A nanobody against a SnoaL-like polyketide cyclase

The surface at issue lay on a SnoaL-like polyketide cyclase from Actinoplanes, where helices, strands and loops came together. It offered a nanobody mixed chemistry: aromatic and aliphatic side chains, a glycine-rich stretch and scattered charges.

The target sequence was: MDATEIARAWFAMCRTGDEQRLADLVTDDFVAHGPGGSGDRAAFTTWLRWYPAAFADQQPVVEDVIGSGDKVVVRYTIRSTYRGGYLDLPPGGQSVRETGIIIFRLAGEKVAESWFEGNDLEVARQIGGRIIPA

The starting nanobody was: EVQVVESGGGLVQPGGSLRLSCAASGFTSSLSYFAWGWYRQAPGNQHERVAIITSGGSTYYPDSVKGRFTISRDNAKNTGYLQMNSLKSEDTAVYYCATIAPSGRFSLKFYWGQGTQVTVSS

Structure prediction before any mutation:
Amino acid sequence: MDATEIARAWFAMCRTGDEQRLADLVTDDFVAHGPGGSGDRAAFTTWLRWYPAAFADQQPVVEDVIGSGDKVVVRYTIRSTYRGGYLDLPPGGQSVRETGIIIFRLAGEKVAESWFEGNDLEVARQIGGRIIPA
Amino acid sequence: EVQVVESGGGLVQPGGSLRLSCAASGFTSSLSYFAWGWYRQAPGNQHERVAIITSGGSTYYPDSVKGRFTISRDNAKNTGYLQMNSLKSEDTAVYYCATIAPSGRFSLKFYWGQGTQVTVSS
Repeated sequence: MDATEIARAWFAMCRTGDEQRLADLVTDDFVAHGPGGSGDRAAFTTWLRWYPAAFADQQPVVEDVIGSGDKVVVRYTIRSTYRGGYLDLPPGGQSVRETGIIIFRLAGEKVAESWFEGNDLEVARQIGGRIIPA
Repeated sequence: EVQVVESGGGLVQPGGSLRLSCAASGFTSSLSYFAWGWYRQAPGNQHERVAIITSGGSTYYPDSVKGRFTISRDNAKNTGYLQMNSLKSEDTAVYYCATIAPSGRFSLKFYWGQGTQVTVSS
């Protein structure tokens, strides 16, 4: 799979929450890294089940794809509808614009690791969250 | 404050059973979308995941404990459990509970307990 095909498969997986798509795309020893910590493939299925339930009607746009060695970098925007289940914030049906960068490390034709950084604070604001100083 | 606390460890003879509990408190969000995990570490070894139960109820175990350990959860009590049967000396370790939250896009947050000792010895 080329870098663009990996990005498309990844977002199709996220939109559907389909564990078979995850199994086809990632290695058995896959690890996902994000701002809150890291999880193995089994732990990541919890996120995969949750995400499309919380953020429905996902419309991803791949803004950039950069390949170098065993790494693929994807910069993206996803528009979706908030259906509840995040930060204890009630479902308001808000239109959400998510942006981020994911780095994939490949092992053969599959993704072995991912690193995510994104606009989680701005997403929280869009769904009714407020930042309160400690 | 957020707390995750294990209990139920102790000394047990080979072939015996223990049930570990993991109580989560101080979370402002519902834990219904969280997974629960149990991990262990013996001296000189890496952490080993021994069980995960997902928010949907699916369970995962390594071959070393499959058939002997059972993870479960009680969402009403914000509690996870690990039933350990047919214990072997190789199961001796500190056992750690984690609650595992979706923390944004493609991201997980682990909330770890402090660990409980399990010793399997004659």

Every structure and outcome here reflects a computed view of the interface, and none was measured in a lab. In each round, a script mutated the parent sequence, meaning the best design so far. Numbering runs sequentially along each chain and follows no antibody scheme.

The first round changed the binder's Ser29 to Ala in CDR1 and Phe106 to Ile in CDR3. The prediction was a looser binder than the parent sequence. The mutations removed a hydroxyl and an aromatic ring, but neither design could be placed reliably on the target, so no contact explained the loss.

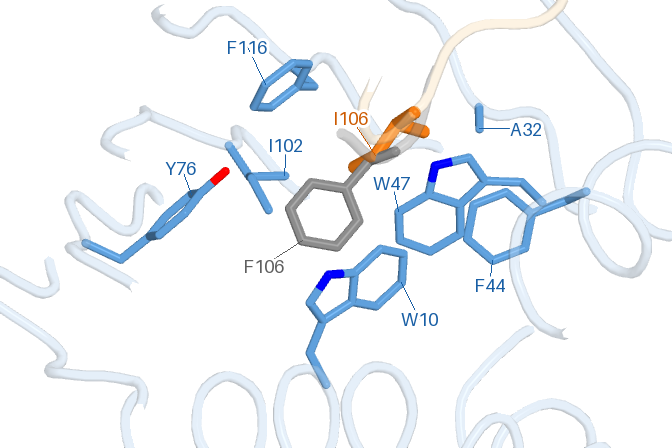
Binder Phe106 to Ile, with the old side chain gray, the new one orange, and target residues including Trp10, Trp47 and Phe116 blue. The close-ups each come from a single predicted structure, whose polar contacts are dashed; the description keeps to bonds found in a majority of the models.

Round two combined Tyr33 to Ala in CDR1 with Gly104 to Val in CDR3. The modelled complex was likely looser than with the parent sequence. One loop lost a ring while the other gained a branched side chain. The binding position remained uncertain, and the two effects could not be separated.

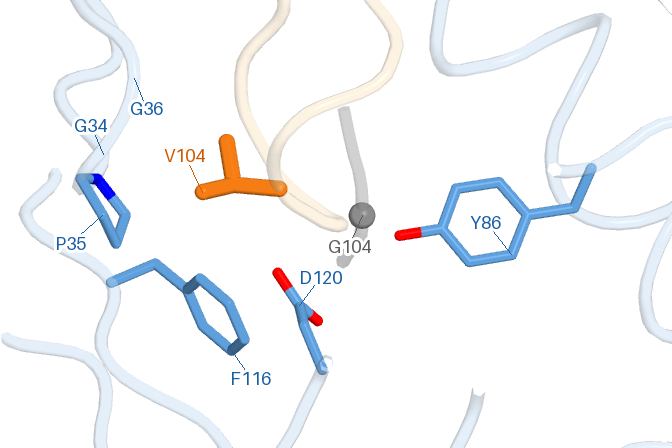
Binder Gly104 to Val, with target residues including Pro35, Tyr86 and Phe116.

In round three, changing Ser103 to Lys in CDR3 was predicted to reduce affinity. A short polar side chain became long and positively charged, but without a dependable pose, the cause stayed open.

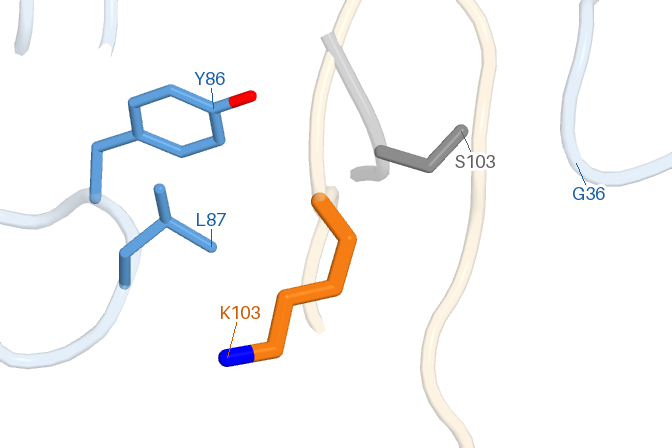
Binder Ser103 to Lys, with target Gly36, Tyr86 and Leu87.

Round four took Lys109 to Pro in CDR3, and the computed result was a looser binder. Proline restricts the backbone and lacks an amide hydrogen. That may have hindered the loop, though there were no trustworthy contacts to check.

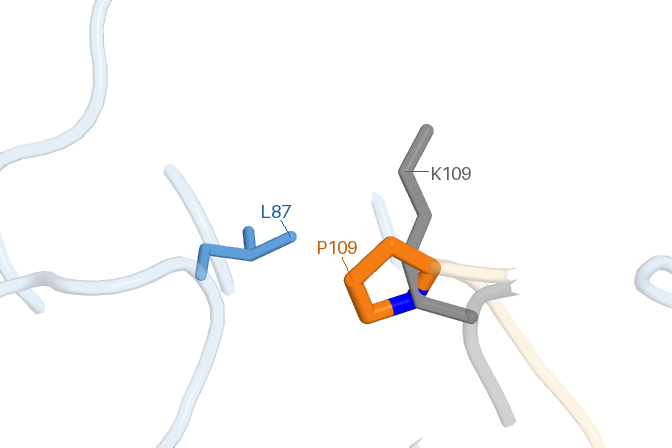
Binder Lys109 to Pro, with target Leu87 and the old binder laid onto the new pose.

Round five tried the binder's Phe106 to Ile alone. The complex was expected to be looser than with the parent sequence. The pose was still unresolved, but this mutation was evidently unfavorable even without its partner from round one.

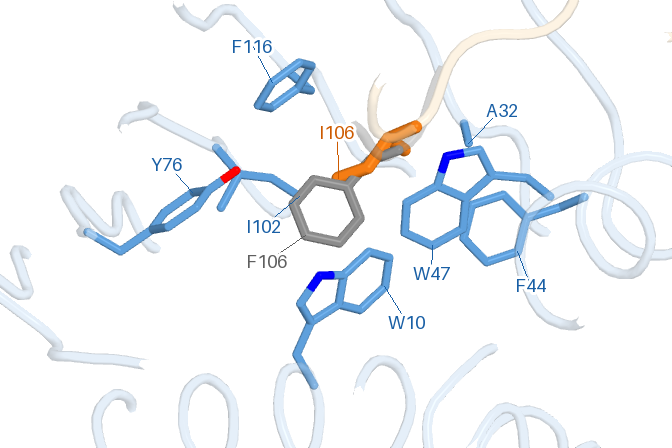
Binder Phe106 to Ile, with target residues including Phe44, Trp47 and Ile102.

In round six, incorporating Ser107 to Arg in CDR3 lowered the predicted affinity. Arginine may have been too large for this position, although neither design docked convincingly enough to show a clash.

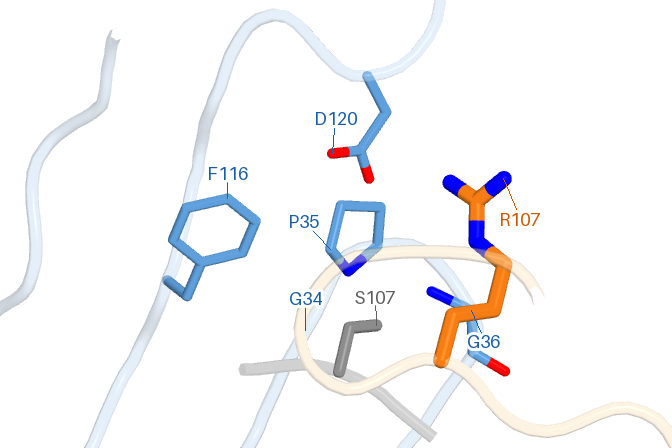
Binder Ser107 to Arg, with target residues including Gly36, Phe116 and Asp120.

Round seven paired Tyr33 to Leu in CDR1 with Gly56 to Leu in CDR2. The forecast was looser binding than for the parent sequence. The new hydrophobic side chains brought no settled pose, and neither could be blamed individually.

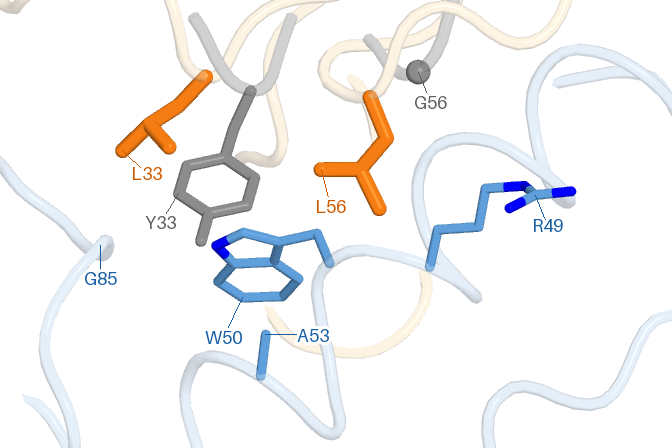
Binder Tyr33 to Leu and Gly56 to Leu, with target Arg49, Trp50, Ala53 and Gly85.

Round eight changed Phe34 to Tyr in CDR1 and Phe106 to Leu in CDR3. The resulting complex was modelled as looser. One ring gained a hydroxyl and the other gave way to an aliphatic group, but the placement was too doubtful to supply a reason.

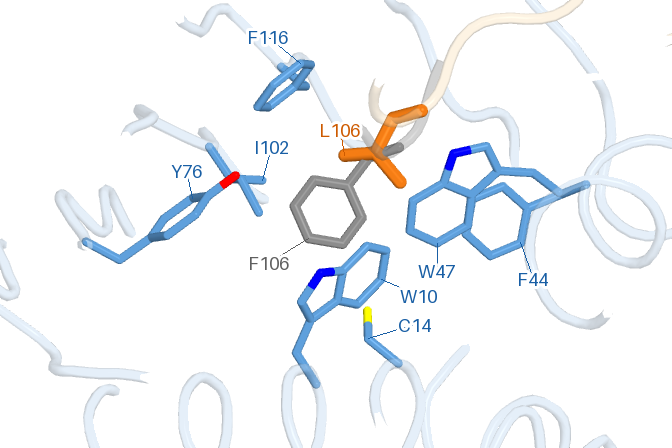
Binder Phe106 to Leu, with target residues including Trp10, Cys14 and Trp47.

In round nine, changing Ala35 to Gly in CDR1 was predicted to boost affinity, and this variant became the parent sequence. The binder now had a credible pose, in which Gly35 only grazed the target's Thr46. So faint a contact hardly explained the gain. Removing the methyl group may have given neighboring side chains room, or let the backbone adjust.

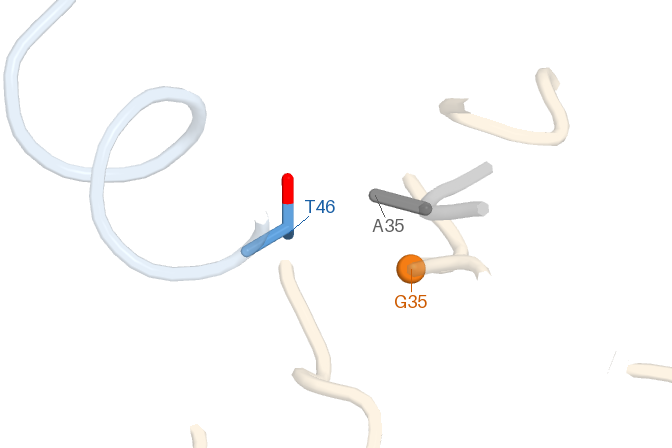
Binder Ala35 to Gly, with target Thr46.

Round ten took the binder's Ser107 to Val. The prediction was a far looser binder than the parent sequence. Serine had hydrogen-bonded to the backbone of the target's Gly36, and with valine the reliable pose disappeared. Valine is branched and has no hydroxyl to offer that backbone. Together with the earlier arginine, it suggested that this position suited a small polar residue.

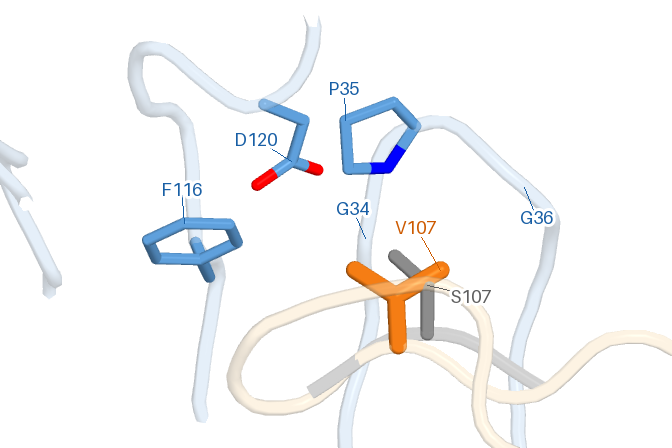
Binder Ser107 to Val, with target residues including Gly34, Pro35 and Gly36.

Round eleven changed two CDR3 neighbors, Arg105 to Leu and Phe106 to Gly. The modelled complex was likely tighter, and both mutations were carried forward. Arg105 had made a salt bridge with the target's Glu98, hydrogen-bonded to Tyr51 and Tyr76, and rested against those rings, Ile78 and Phe116. Leucine instead lay against the target's Phe55, Glu98, Phe116, Asp120 and Val123, with its backbone hydrogen-bonded to Asp120.

The binder's Phe106 had nestled among the target's Trp10, Cys14, Phe44, Trp47, Ile102 and Phe116, whereas glycine merely brushed His33, Gly34, Trp47 and Phe116. The design thus improved while giving up attractive-looking contacts. Perhaps leucine suited the largely hydrophobic surroundings while glycine let the loop bend. Since the earlier Ile and Leu variants at 106 had fared worse, simply shrinking that residue was no sure explanation, and the credit belonged to the pair.

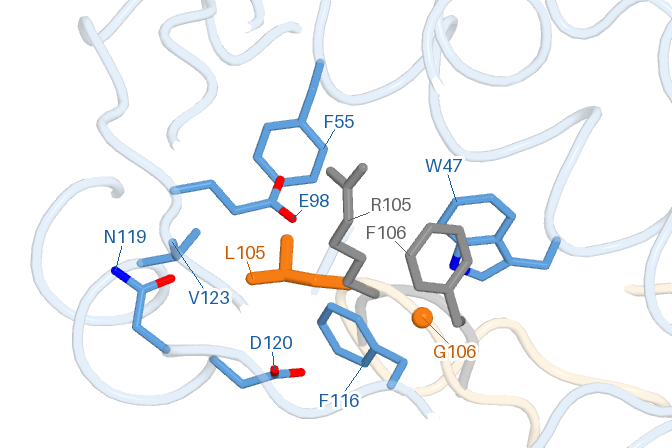
Binder Arg105 to Leu and Phe106 to Gly, with target residues including Trp47, Phe55, Glu98, Phe116 and Asp120.

In round twelve, incorporating Ala101 to Arg in CDR3 raised the predicted affinity, and the mutation joined the parent sequence. Alanine had made no consistent contact, and arginine only skimmed the target's Tyr86 and Leu87. Elsewhere, the binder's Tyr33 gained packing against those same loop residues, Leu105 exchanged the target's Glu98 for Cys14, and Ser107 lost its hydrogen bond to the target's Gly36. The benefit was plausibly indirect, coming from a better seat for Tyr33 and a less polar neighbor for Leu105.

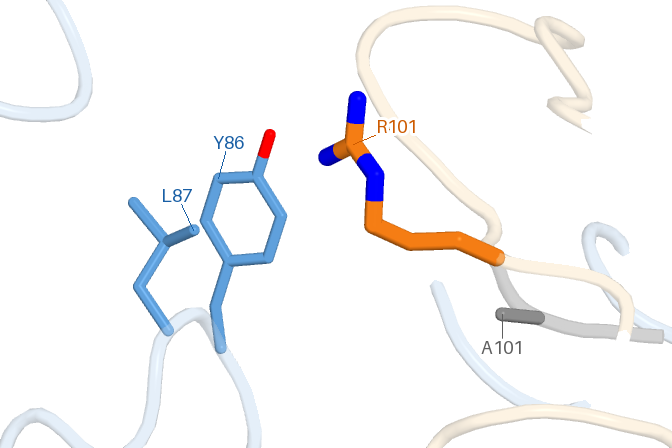
Binder Ala101 to Arg, with target Tyr86 and Leu87.

Round thirteen changed Ser29 to Phe in CDR1, and the computed result was much looser binding. Both side chains lay against the target's Asp88, but the binder's Tyr33 lost its packing on the target's Tyr86 and Leu87 and its hydrogen bond to the Leu87 backbone. New contacts from the binder's Leu105 to Glu98 and Asp120, and from Ser107 to Gly34, did not compensate. A bulky ring beside the acidic residue may have pushed CDR1 out of place.

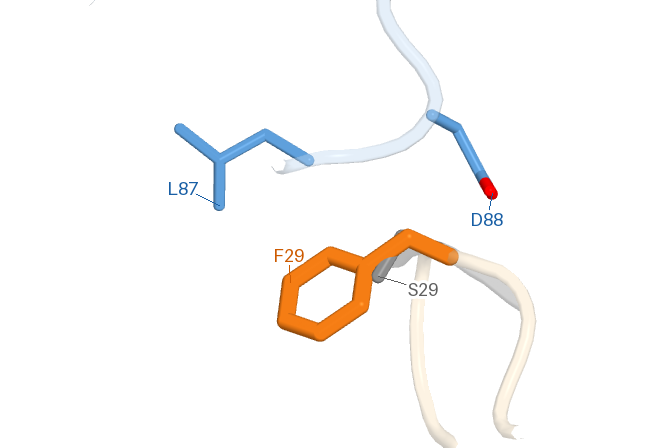
Binder Ser29 to Phe, with target Leu87 and Asp88.

Round fourteen took Leu108 to Val in CDR3. The complex was expected to be looser than with the parent sequence. Leucine had packed against the target's Ala43 and Trp47 and shared a backbone-to-backbone hydrogen bond with Gly37. Valine made only glancing contacts there, probably because it had less reach. The binder's Phe110 picked up the target's Ala43, but Ile52 lost it, Ser107 left the target's Phe116, and Tyr33 lost its hydrogen bond.

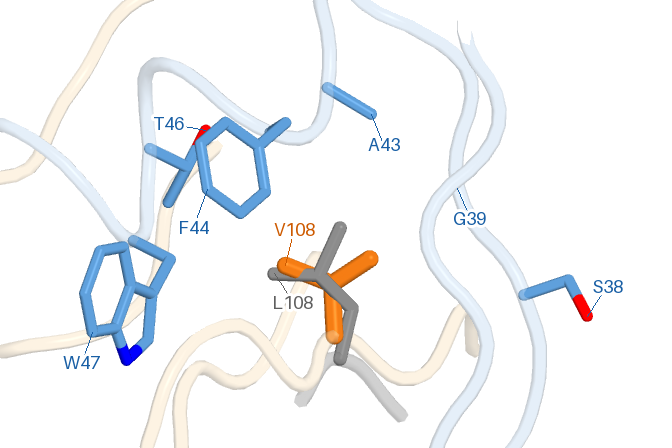
Binder Leu108 to Val, with target residues including Ala43, Phe44 and Trp47.

In round fifteen, changing the binder's Tyr33 to Gly and Leu108 to Gln was predicted to reduce affinity sharply. Tyr33 had rested on the target's Trp50, Gly85, Tyr86 and Leu87 while hydrogen-bonding to the Leu87 backbone. Glycine removed that ring, and glutamine put a polar amide where leucine had met the target's Ala43 and Trp47. The binder no longer had a dependable pose, possibly because both anchors weakened together.

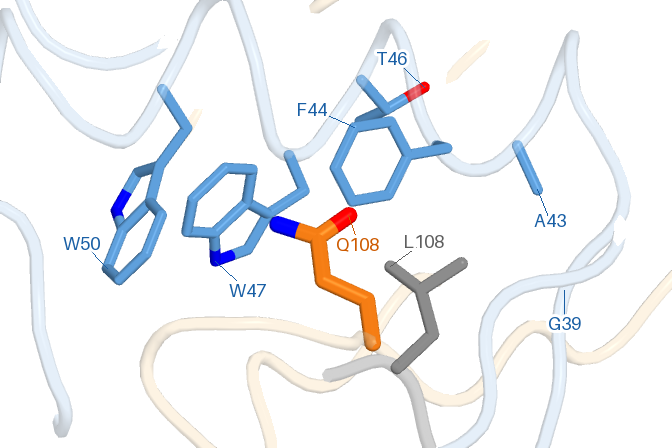
Binder Leu108 to Gln, with target residues including Ala43, Trp47 and Trp50.

Round sixteen changed the binder's Lys109 to Ser. The forecast was a looser binder than the parent sequence. Lysine had lain against the target's Gly36, which serine scarcely reached. The binder's Thr28 gained a hydrogen bond to the target's Asp88, and Leu105 picked up Glu98 and Asp120, but Tyr33 again lost its hold on the target's Tyr86 and Leu87. Lysine's long side chain may have helped position the wider interface.

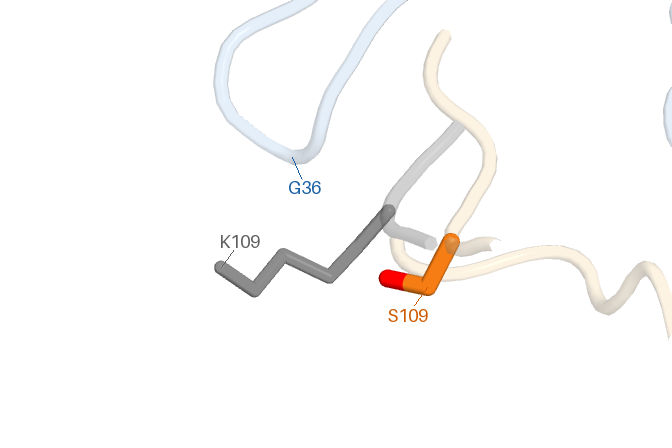
Binder Lys109 to Ser, with target Gly36.

Round seventeen combined the binder's Tyr33 to Gly with Gly106 to His. The modelled complex was likely far looser. Where Gly106 had made only light contact, histidine hydrogen-bonded to the target's Tyr76 and Glu98 and pressed against Phe116. Gly33, however, just grazed the target's Thr46 and Trp50, and the pose shifted. The binder's Leu105 gained contacts, but Ser29, Ile52 and Tyr60 came away from the target's Asp88, Ala43 and Glu19, respectively. The new bonds apparently could not offset these losses, though neither mutation was tested alone.

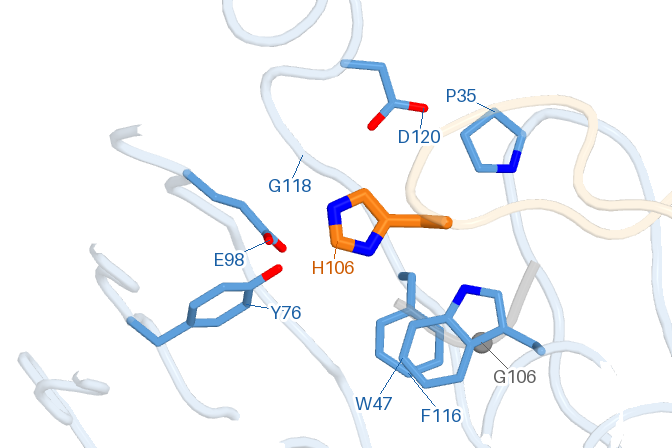
Binder Gly106 to His, with target residues including Tyr76, Glu98 and Phe116, and the old binder laid onto the new pose.

The best design overall came from round twelve and carried Ala35 to Gly, Ala101 to Arg, Arg105 to Leu and Phe106 to Gly. It was predicted to bind far better than the start, with moderate confidence in its interface.

Its sequence was: EVQVVESGGGLVQPGGSLRLSCAASGFTSSLSYFGWGWYRQAPGNQHERVAIITSGGSTYYPDSVKGRFTISRDNAKNTGYLQMNSLKSEDTAVYYCATIRPSGLGSLKFYWGQGTQVTVSS

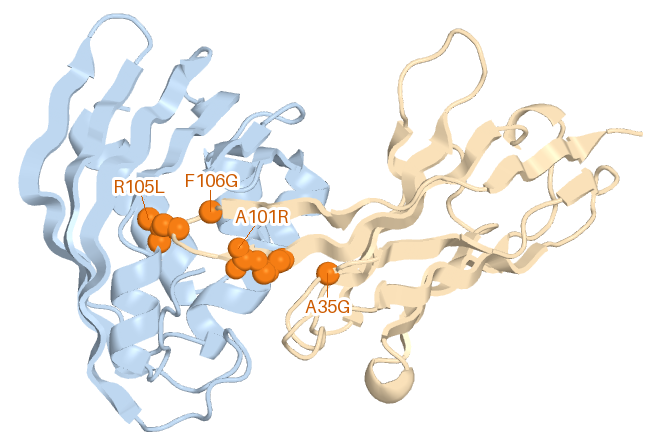
The whole final complex, with the target pale blue, the binder pale orange, and side chains that differ from the start as orange spheres.

So what did this target want? The predictions favored a hydrophobic leucine at binder position 105, among the target's Cys14, Trp47, Tyr51, Tyr76, Ile78, Ile102 and Phe116, paired with glycine at 106. The target's Trp47 was a hub: the binder's Pro102 and Leu108 also packed against it, and the backbones of Ser103 and Gly104 hydrogen-bonded to it. In CDR1, they favored tyrosine at 33, which offered both a ring for packing and a hydrogen bond to the target's Leu87 backbone. Glycine at 35 and arginine at 101 seemed to help indirectly. The binder's Ile52, Thr54, Tyr60 and Phe110 added contacts, and its framework Arg49 formed a salt bridge with the target's Asp40, but none of these was varied.

The predictions also favored keeping small polar serines at binder positions 29 and 107, leucine's hydrophobic reach at 108, and a long lysine at 109. They argued against adding bulk at 29 or 107, against shortening 108 or 109, and against changes that cost Tyr33 its grip on the target's loop, even when new hydrogen bonds appeared elsewhere.